The target was holo-[acyl-carrier-protein] synthase from Sulfobacillus. The site was a largely helical surface, rich in arginine and interspersed with hydrophobic side chains, and the binder was an antibody Fv. All structures and binding effects described here were predicted; none were measured.

Target sequence: MIYGIGVDATEIARIAKALRNPRFLPRLFTEEEARSIGNGPESVRRWAARFAAKEALIKACGGIRQSRWTDIEIIRQVHQEPMVRVRGPLGQWIEQNHLKIWLSFTHEQHYAIAMVVLEKGSA

Starting design: VH: QVQLVQSGAEVKKPGASVKVSCKAFGYDSSKDTIHWVRQAPGQGLEWVGWINRKNGESKYAQKFQGRVTMTRDTSISTAYMELSRLRSDDTAVYYCARDVRLGDYSAYDVWGQGTMVTVSS VL: DIQMTQSPSSVSASVGDRVTIACRASQDVLDFLNWYQQRPGKAPQLLIYAADKLYSGVPSRFSGSGSGTDFTLTINSLQPEDFATYYCQQNFYEPDTFGGGTKLEIK

Numbering is sequential along each chain. Binder residues carry the prefix VH or VL, and all other residues belong to the target.

## Round 1: CDR-H3 and CDR-L2

The edits were VH p.Asp99Glu + VH p.Ser106Thr + VL p.Lys53Tyr. VH Asp99 had formed a salt bridge with Arg23, VH Ser106 had hydrogen-bonded to Arg23 and Arg27, and VL Lys53 had lacked any steady contact.

The variant seemed, in prediction, to bind far less strongly than the starting design, which remained the running best. It could not be placed reliably, so contacts offered no explanation.

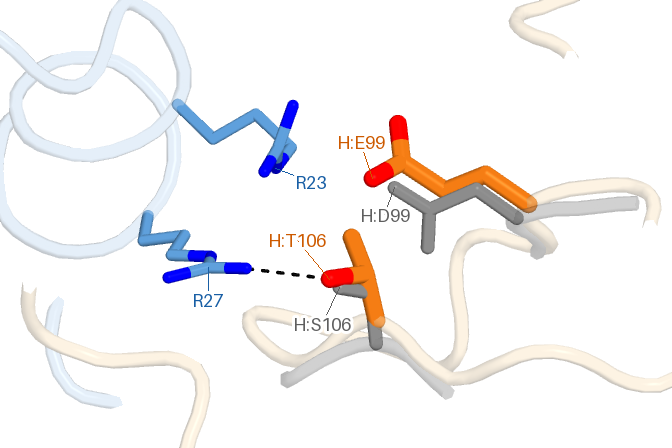
VH p.Ser106Thr + VH p.Asp99Glu near Arg23 and Arg27, with old side chains gray, new ones orange and target residues blue. Here and below, any dashes link polar atoms that lie close in one sampled model; only those that persist from model to model count as bonds in the text.

## Round 2: CDR-L3

VL p.Glu94Leu replaced a glutamate that had rested against Asn21.

According to the prediction, the edit made the binder better at holding the target, and it was kept. The leucine still met Asn21, and VH Trp50 gained packing against Arg23. A nonpolar side chain probably suited a spot where the acid had formed no salt bridge.

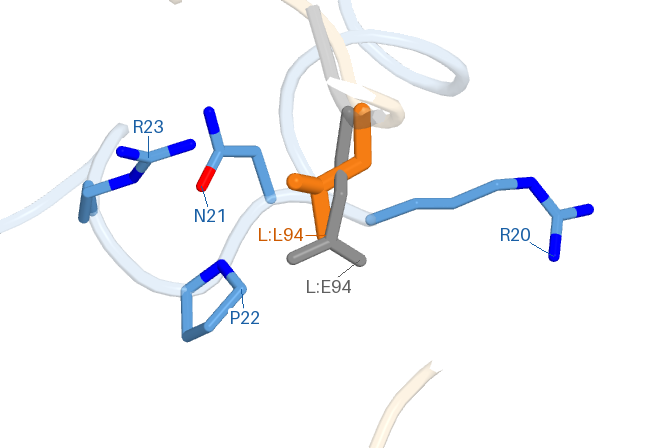
VL p.Glu94Leu beside Arg20, Asn21, Pro22 and Arg23.

## Round 3: CDR-H1 and CDR-L1

VH p.His35Lys + VL p.Asp28Tyr changed a histidine that had grazed Arg23 and an aspartate salt-bridged to Arg14.

Had these edits gone ahead, the running best would have been the better predicted binder by far, so both were dropped. No dependable pose emerged. Adding positive charge near one arginine and removing an acid from another may each have hurt.

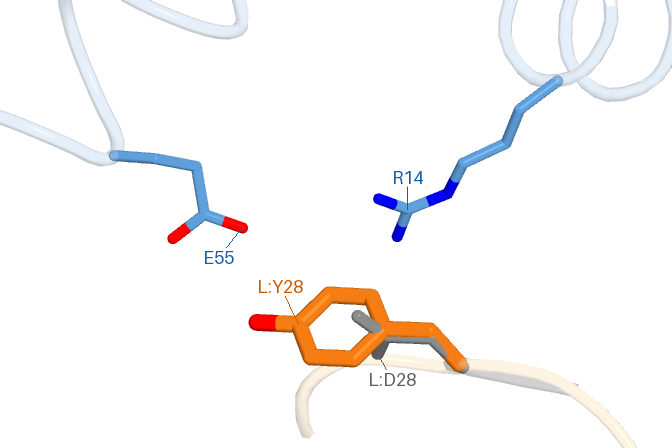
VL p.Asp28Tyr near Arg14 and Glu55, with the variant overlaid on the earlier pose.

## Round 4: CDR-H3 and CDR-L3

Before VH p.Arg101Gln + VL p.Leu94Ile, the arginine had hydrogen-bonded to the Pro26 backbone and the leucine had touched Asn21.

Against the running best, the variant was computed to bind far more weakly and was discarded. The isoleucine still touched Asn21, but the shorter glutamine made no lasting contact. Either the lost bond or isoleucine's branching near the backbone could have been responsible.

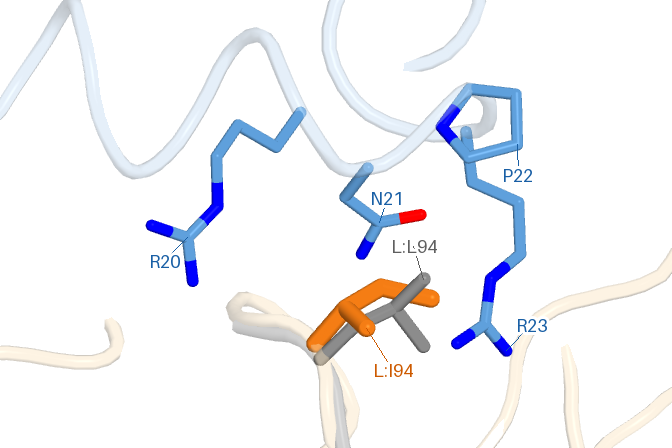
VL p.Leu94Ile beside the stretch from Arg20 to Arg23.

## Round 5: CDR-L1 and CDR-L3

The edits were VL p.Asp31Glu + VL p.Tyr93Phe. The aspartate had only brushed Trp69, while the tyrosine had hydrogen-bonded to Arg14 and lain against Lys17 and Ala18.

The modelled variant appeared to bind more strongly than the running best and replaced it. The glutamate hydrogen-bonded to Trp69, and the phenylalanine covered Arg14, Lys17 and Ala18. Longer reach, broader ring packing or both may have helped.

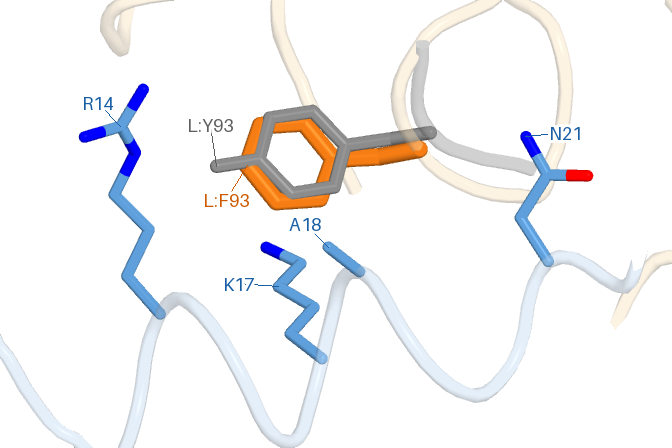
VL p.Tyr93Phe with Arg14, Lys17, Ala18 and Asn21.

## Round 6: CDR-H3, CDR-L1 and CDR-L3

This round combined VH p.Asp104Tyr + VL p.Phe32Tyr + VL p.Phe92Pro. VH Asp104 had contacted Arg68, and VL Phe32 had lain against Arg27 and Leu28. VL Phe92 had touched Ala18 and Phe24, its backbone hydrogen-bonding to Asn21.

The prediction made this binder far worse at holding the target than the running best, and nothing was kept. Without a reliable pose the cause stayed open, though proline removed an aromatic ring and may have distorted the loop.

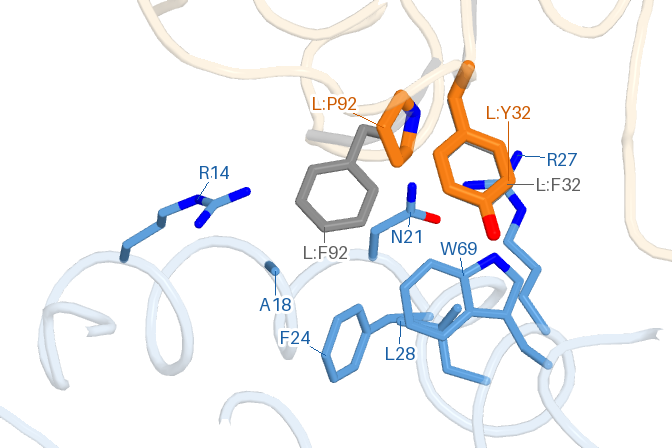
VL p.Phe92Pro + VL p.Phe32Tyr overlaid on the earlier pose, near Ala18, Asn21, Phe24, Arg27 and Leu28.

## Round 7: CDR-L1

VL p.Asp28Glu lengthened an acid that had held Arg14 through packing, a salt bridge and a backbone hydrogen bond.

If adopted, the edit was expected roughly to match the running best, which stayed unchanged. The glutamate retained both polar links but lost the packing and approached the like-charged Glu55, so the extra length apparently brought no net benefit.

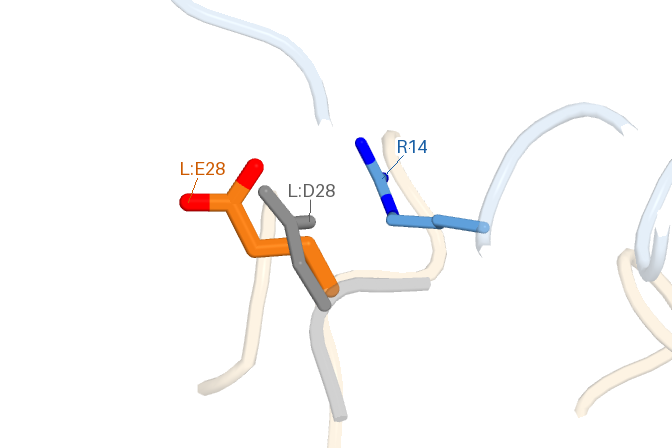
VL p.Asp28Glu next to Arg14.

## Round 8: CDR-H3

VH p.Asp99Glu + VH p.Ser106Asp altered the aspartate paired with Arg23 and the serine hydrogen-bonded to Arg27.

Set against the running best, the variant was predicted to bind tighter, and both edits were carried forward. VH Glu99 kept its salt bridge, while VH Asp106 leaned on Arg23 and formed a salt bridge with Arg27. The added charge pairing plausibly helped, although neither edit was tested alone.

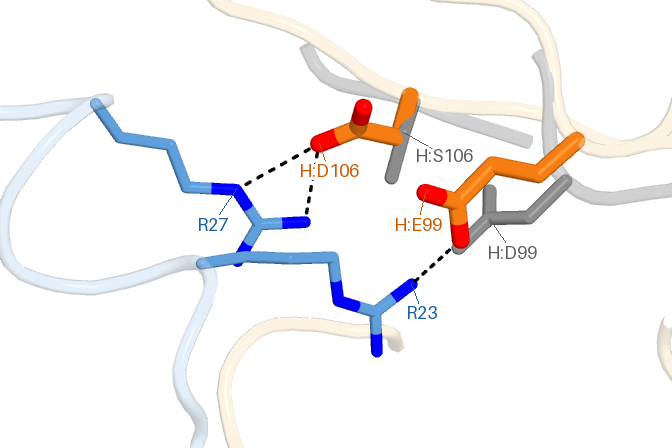
VH p.Ser106Asp + VH p.Asp99Glu with Arg23 and Arg27.

## Round 9: CDR-H3 and CDR-L1

VH p.Asp106Ala + VL p.Leu30Lys replaced that new partner of Arg23 and Arg27, along with a leucine nestled against Phe51 and Trp69.

In the model, the variant seemed to bind less strongly than the running best, and it was dropped. The alanine scarcely reached either arginine. The lysine kept Phe51 and paired with Glu55, but left Trp69 and sat near the positive Arg14. These costs probably outweighed the gains, which included VL Phe92 reaching Phe51.

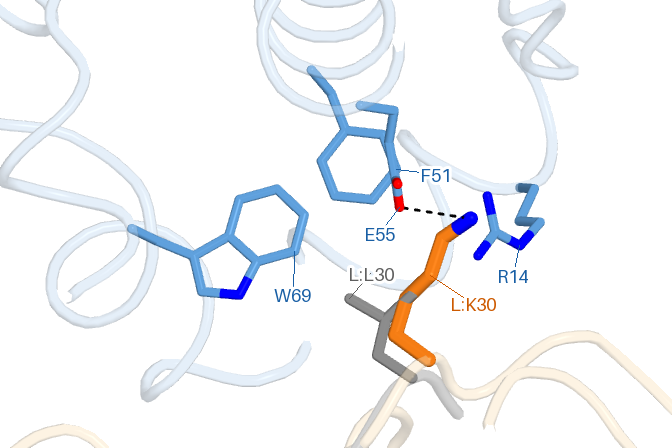
VL p.Leu30Lys among Arg14, Phe51, Glu55 and Trp69.

## Round 10: CDR-H3

The edits were VH p.Arg101Gly + VH p.Asp104Phe. The arginine had bonded to the Pro26 backbone, and the aspartate had paired with Arg68 and hydrogen-bonded to the Trp69 backbone.

According to the prediction, the pair left the binder far worse at holding the target, and the running best stood. The glycine lost steady contact, while the phenylalanine settled among Ile58, Ile64, Ser67, Arg68, Trp69 and Ile72. The pose shifted, separating VH Trp50 from Pro22 and VL Leu30 from Trp69. Extensive local packing apparently could not repay the losses.

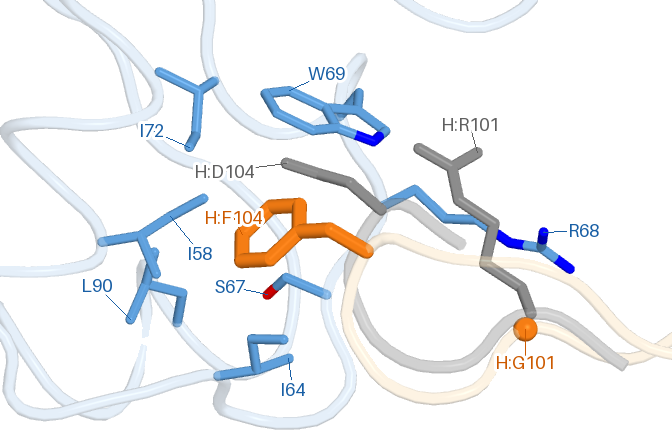
VH p.Asp104Phe + VH p.Arg101Gly, with the old binder overlaid on the new pose and Ile58, Ile64, Arg68, Trp69 and Ile72 drawn.

## Round 11: CDR-L1 and CDR-L3

VL p.Asp28Tyr + VL p.Phe92Tyr changed the acid holding Arg14 and the residue engaging Ala18, Phe24 and Asn21.

Had the pair gone ahead, predicted binding would have about equalled that of the running best, which was retained. VL Tyr92 preserved the existing contacts, whereas VL Tyr28 released Arg14 and only skimmed Glu55. That salt bridge was perhaps dispensable, unless the other edit masked its loss.

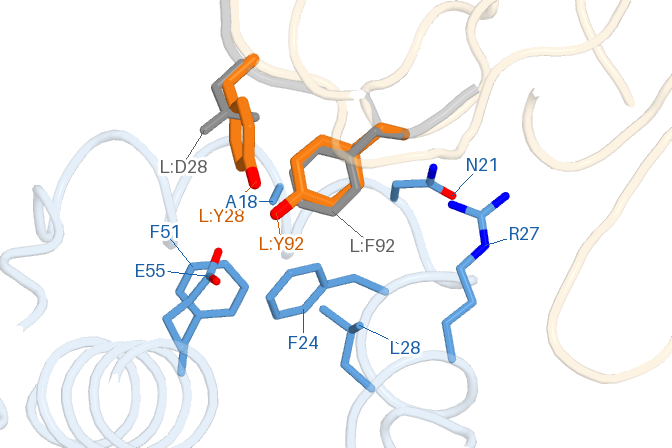
VL p.Phe92Tyr + VL p.Asp28Tyr with Ala18, Asn21, Phe24 and Glu55.

## Round 12: CDR-L3

VL p.Asp96Asn neutralized an aspartate salt-bridged to Arg23.

Compared with the running best, computed binding was weaker, so the aspartate stayed. The asparagine had no stable contact and VL Asn91 lost a hydrogen bond to Arg27, although VH Thr33 gained one to Arg23. Because side-chain size hardly changed, the charge was probably what mattered.

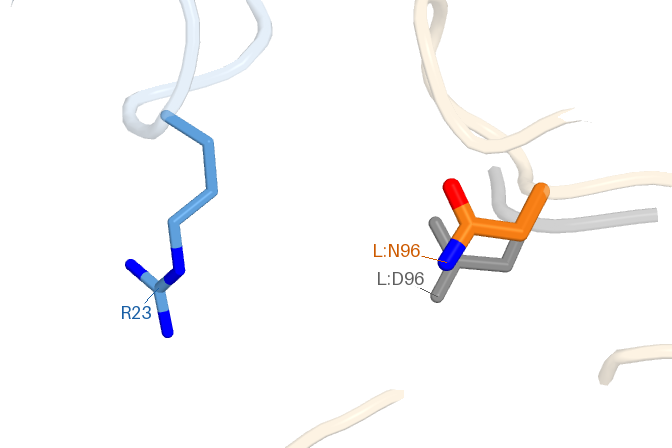
VL p.Asp96Asn next to Arg23.

## Round 13: CDR-L1 and CDR-L3

VL p.Phe32Glu + VL p.Phe93Glu exchanged rings for acids. The first ring had covered Arg27 and Leu28, the second Arg14, Lys17 and Ala18.

The variant seemed by prediction to bind far less strongly than the running best and was rejected. The glutamates formed salt bridges with Arg27 and Arg20, respectively, but the pose moved and packing was lost at VH Asp104 and VL Asp28. Even on this basic surface, charge apparently could not replace aromatic packing.

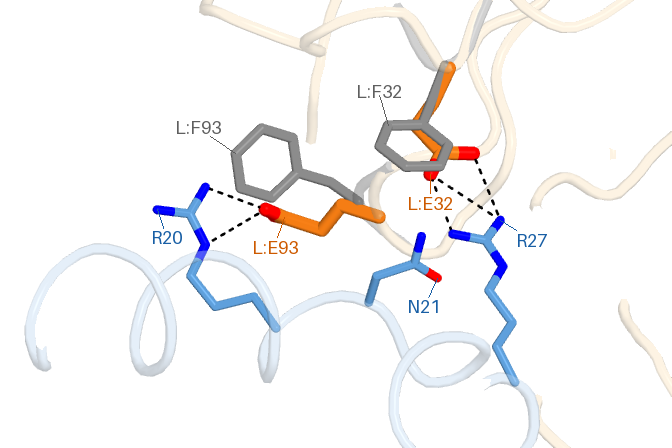
VL p.Phe93Glu + VL p.Phe32Glu near Arg20, Asn21 and Arg27, with the old binder overlaid on the new pose.

## Round 14: CDR-L3

VL p.Phe93Trp + VL p.Leu94Ile enlarged the ring over Arg14, Lys17 and Ala18 and reshaped the side chain against Asn21.

The model made this binder far worse at holding the target, leaving the running best in place. Both residues kept their partners and VL Phe92 gained Leu28, but hydrogen bonds from VL Asp28 to Arg14 and VL Asn91 to Arg27 disappeared. Bulk or branching may have disturbed these neighbours. The same isoleucine had featured in round 4, but was never tested alone.

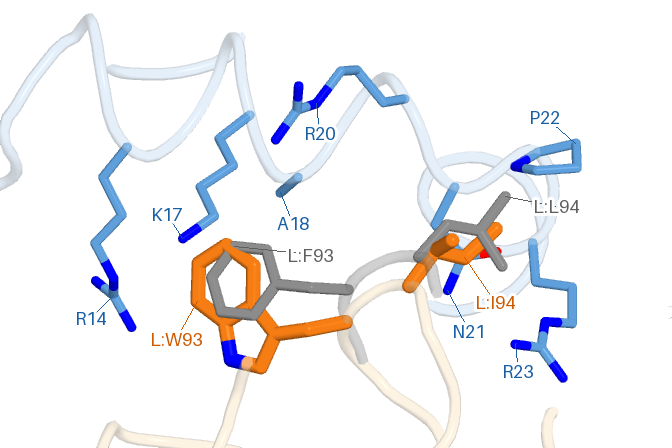
VL p.Phe93Trp + VL p.Leu94Ile with Arg14, Lys17, Ala18 and Asn21.

## Round 15: CDR-L1 and CDR-L3

VL p.Asp28Tyr + VL p.Leu94Tyr replaced the acid on Arg14 and the leucine on Asn21.

If these edits had been adopted, predicted binding would have fallen far below the running best, so neither was kept. No trustworthy pose was found. Since VL Tyr28 had been tolerated in round 11, albeit with another edit, the bulky VL Tyr94 was the likelier cause.

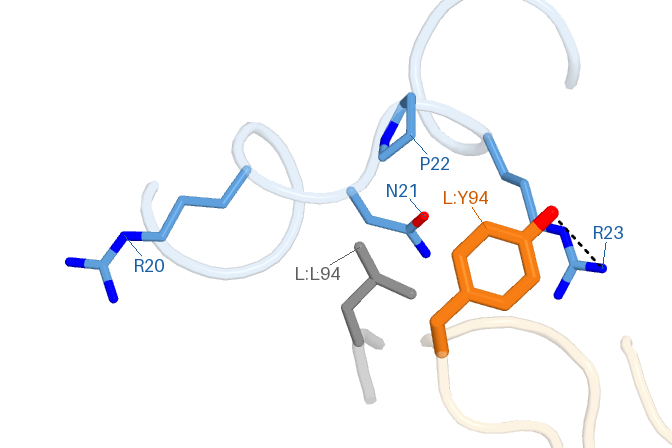
VL p.Leu94Tyr beside the stretch from Arg20 to Arg23.

## Round 16: CDR-H3 and CDR-L3

The edits were VH p.Asp106Tyr + VL p.Phe92Trp + VL p.Leu94Thr. The aspartate had engaged Arg23 and Arg27, the phenylalanine ring Ala18 and Phe24, and the leucine Asn21.

Versus the running best, the variant was predicted to bind more weakly and was set aside. The tyrosine touched both arginines without a salt bridge, the tryptophan added Arg27, Leu28 and Phe51, and the threonine added Arg20. However, VL Leu30, VL Phe32 and VL Phe93 all lost some packing, suggesting that larger rings displaced their neighbours.

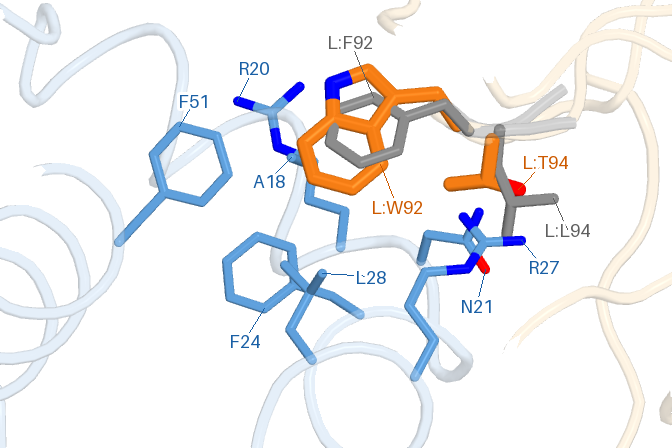
VL p.Phe92Trp + VL p.Leu94Thr with Ala18, Arg20, Asn21, Phe24, Leu28 and Phe51.

## Round 17: CDR-H3 and CDR-L3

This round combined VH p.Ala107Gly + VL p.Asn91Asp + VL p.Phe92Tyr. The alanine had lacked steady contact. The asparagine had hydrogen-bonded to Arg27 and, through its backbone, to Asn21 and Arg27, while the phenylalanine had engaged Ala18, Phe24 and Asn21.

The modelled variant seemed to bind more strongly than the running best, and all three edits were kept. VL Asp91 gained a salt bridge with Arg27 and a backbone hydrogen bond to Arg23, while contacts at the other two positions were unchanged. The new charge pair was a plausible reason, though no variant isolated it.

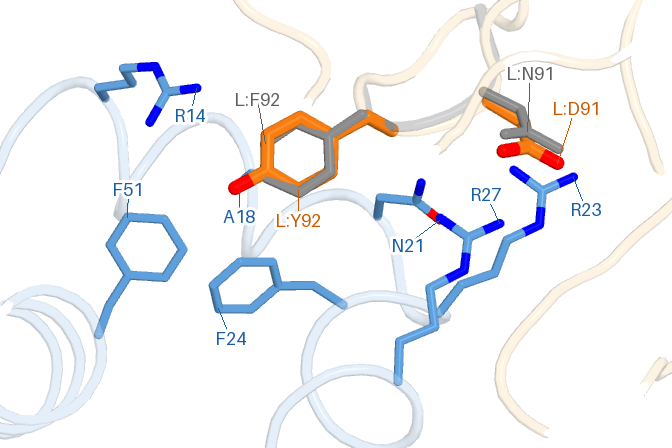
VL p.Phe92Tyr + VL p.Asn91Asp with Ala18, Asn21, Arg23, Phe24 and Arg27.

## The final design and what the target favored

The round 17 variant was the overall best, with a confidently modelled interface and far better predicted binding than the start. It carried VH p.Asp99Glu + VH p.Ser106Asp + VH p.Ala107Gly + VL p.Asp31Glu + VL p.Asn91Asp + VL p.Phe92Tyr + VL p.Tyr93Phe + VL p.Glu94Leu.

Final design: VH: QVQLVQSGAEVKKPGASVKVSCKAFGYDSSKDTIHWVRQAPGQGLEWVGWINRKNGESKYAQKFQGRVTMTRDTSISTAYMELSRLRSDDTAVYYCAREVRLGDYDGYDVWGQGTMVTVSS VL: DIQMTQSPSSVSASVGDRVTIACRASQDVLEFLNWYQQRPGKAPQLLIYAADKLYSGVPSRFSGSGSGTDFTLTINSLQPEDFATYYCQQDYFLPDTFGGGTKLEIK

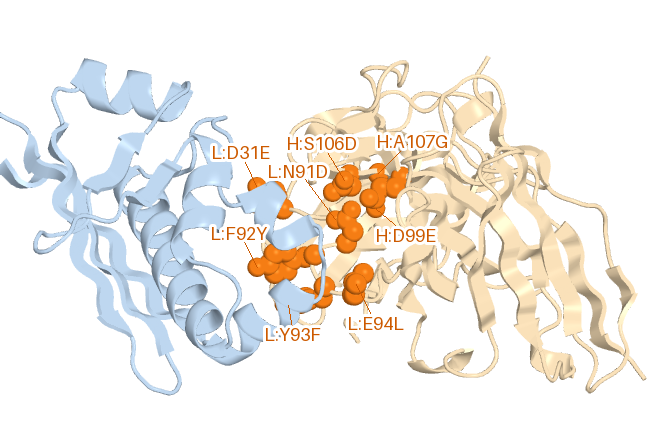
The whole final complex, with the target pale blue, the binder pale orange and side chains that differ from the start as orange spheres.

The predictions favored acids around two target arginines: VH Glu99 and VL Asp96 on Arg23, and VH Asp106 and VL Asp91 on Arg27. Further polar links came from VH Arg101 to the Pro26 backbone, VH Asp104 to Arg68 and Thr70, and VL Glu31 to Trp69.

They also favored aromatic rings along the helices, with VL Phe32 on Arg27 and Leu28, phenylalanine or tyrosine at VL 92 on Ala18 and Phe24, and VL Phe93 on Arg14, Lys17 and Ala18. Leucine suited VL 30, against Phe51 and Trp69, and VL 94, against Asn21. VL 28 appeared more forgiving.

The clearest change to avoid was neutralizing VL Asp96. On the less certain evidence of combined edits, the predictions also disfavored removing the acids at VH 104 and VH 106, losing VH Arg101, trading packing rings for acids, placing lysine near target arginines, and putting proline at VL 92, tryptophan at VL 92 or VL 93, or isoleucine or tyrosine at VL 94.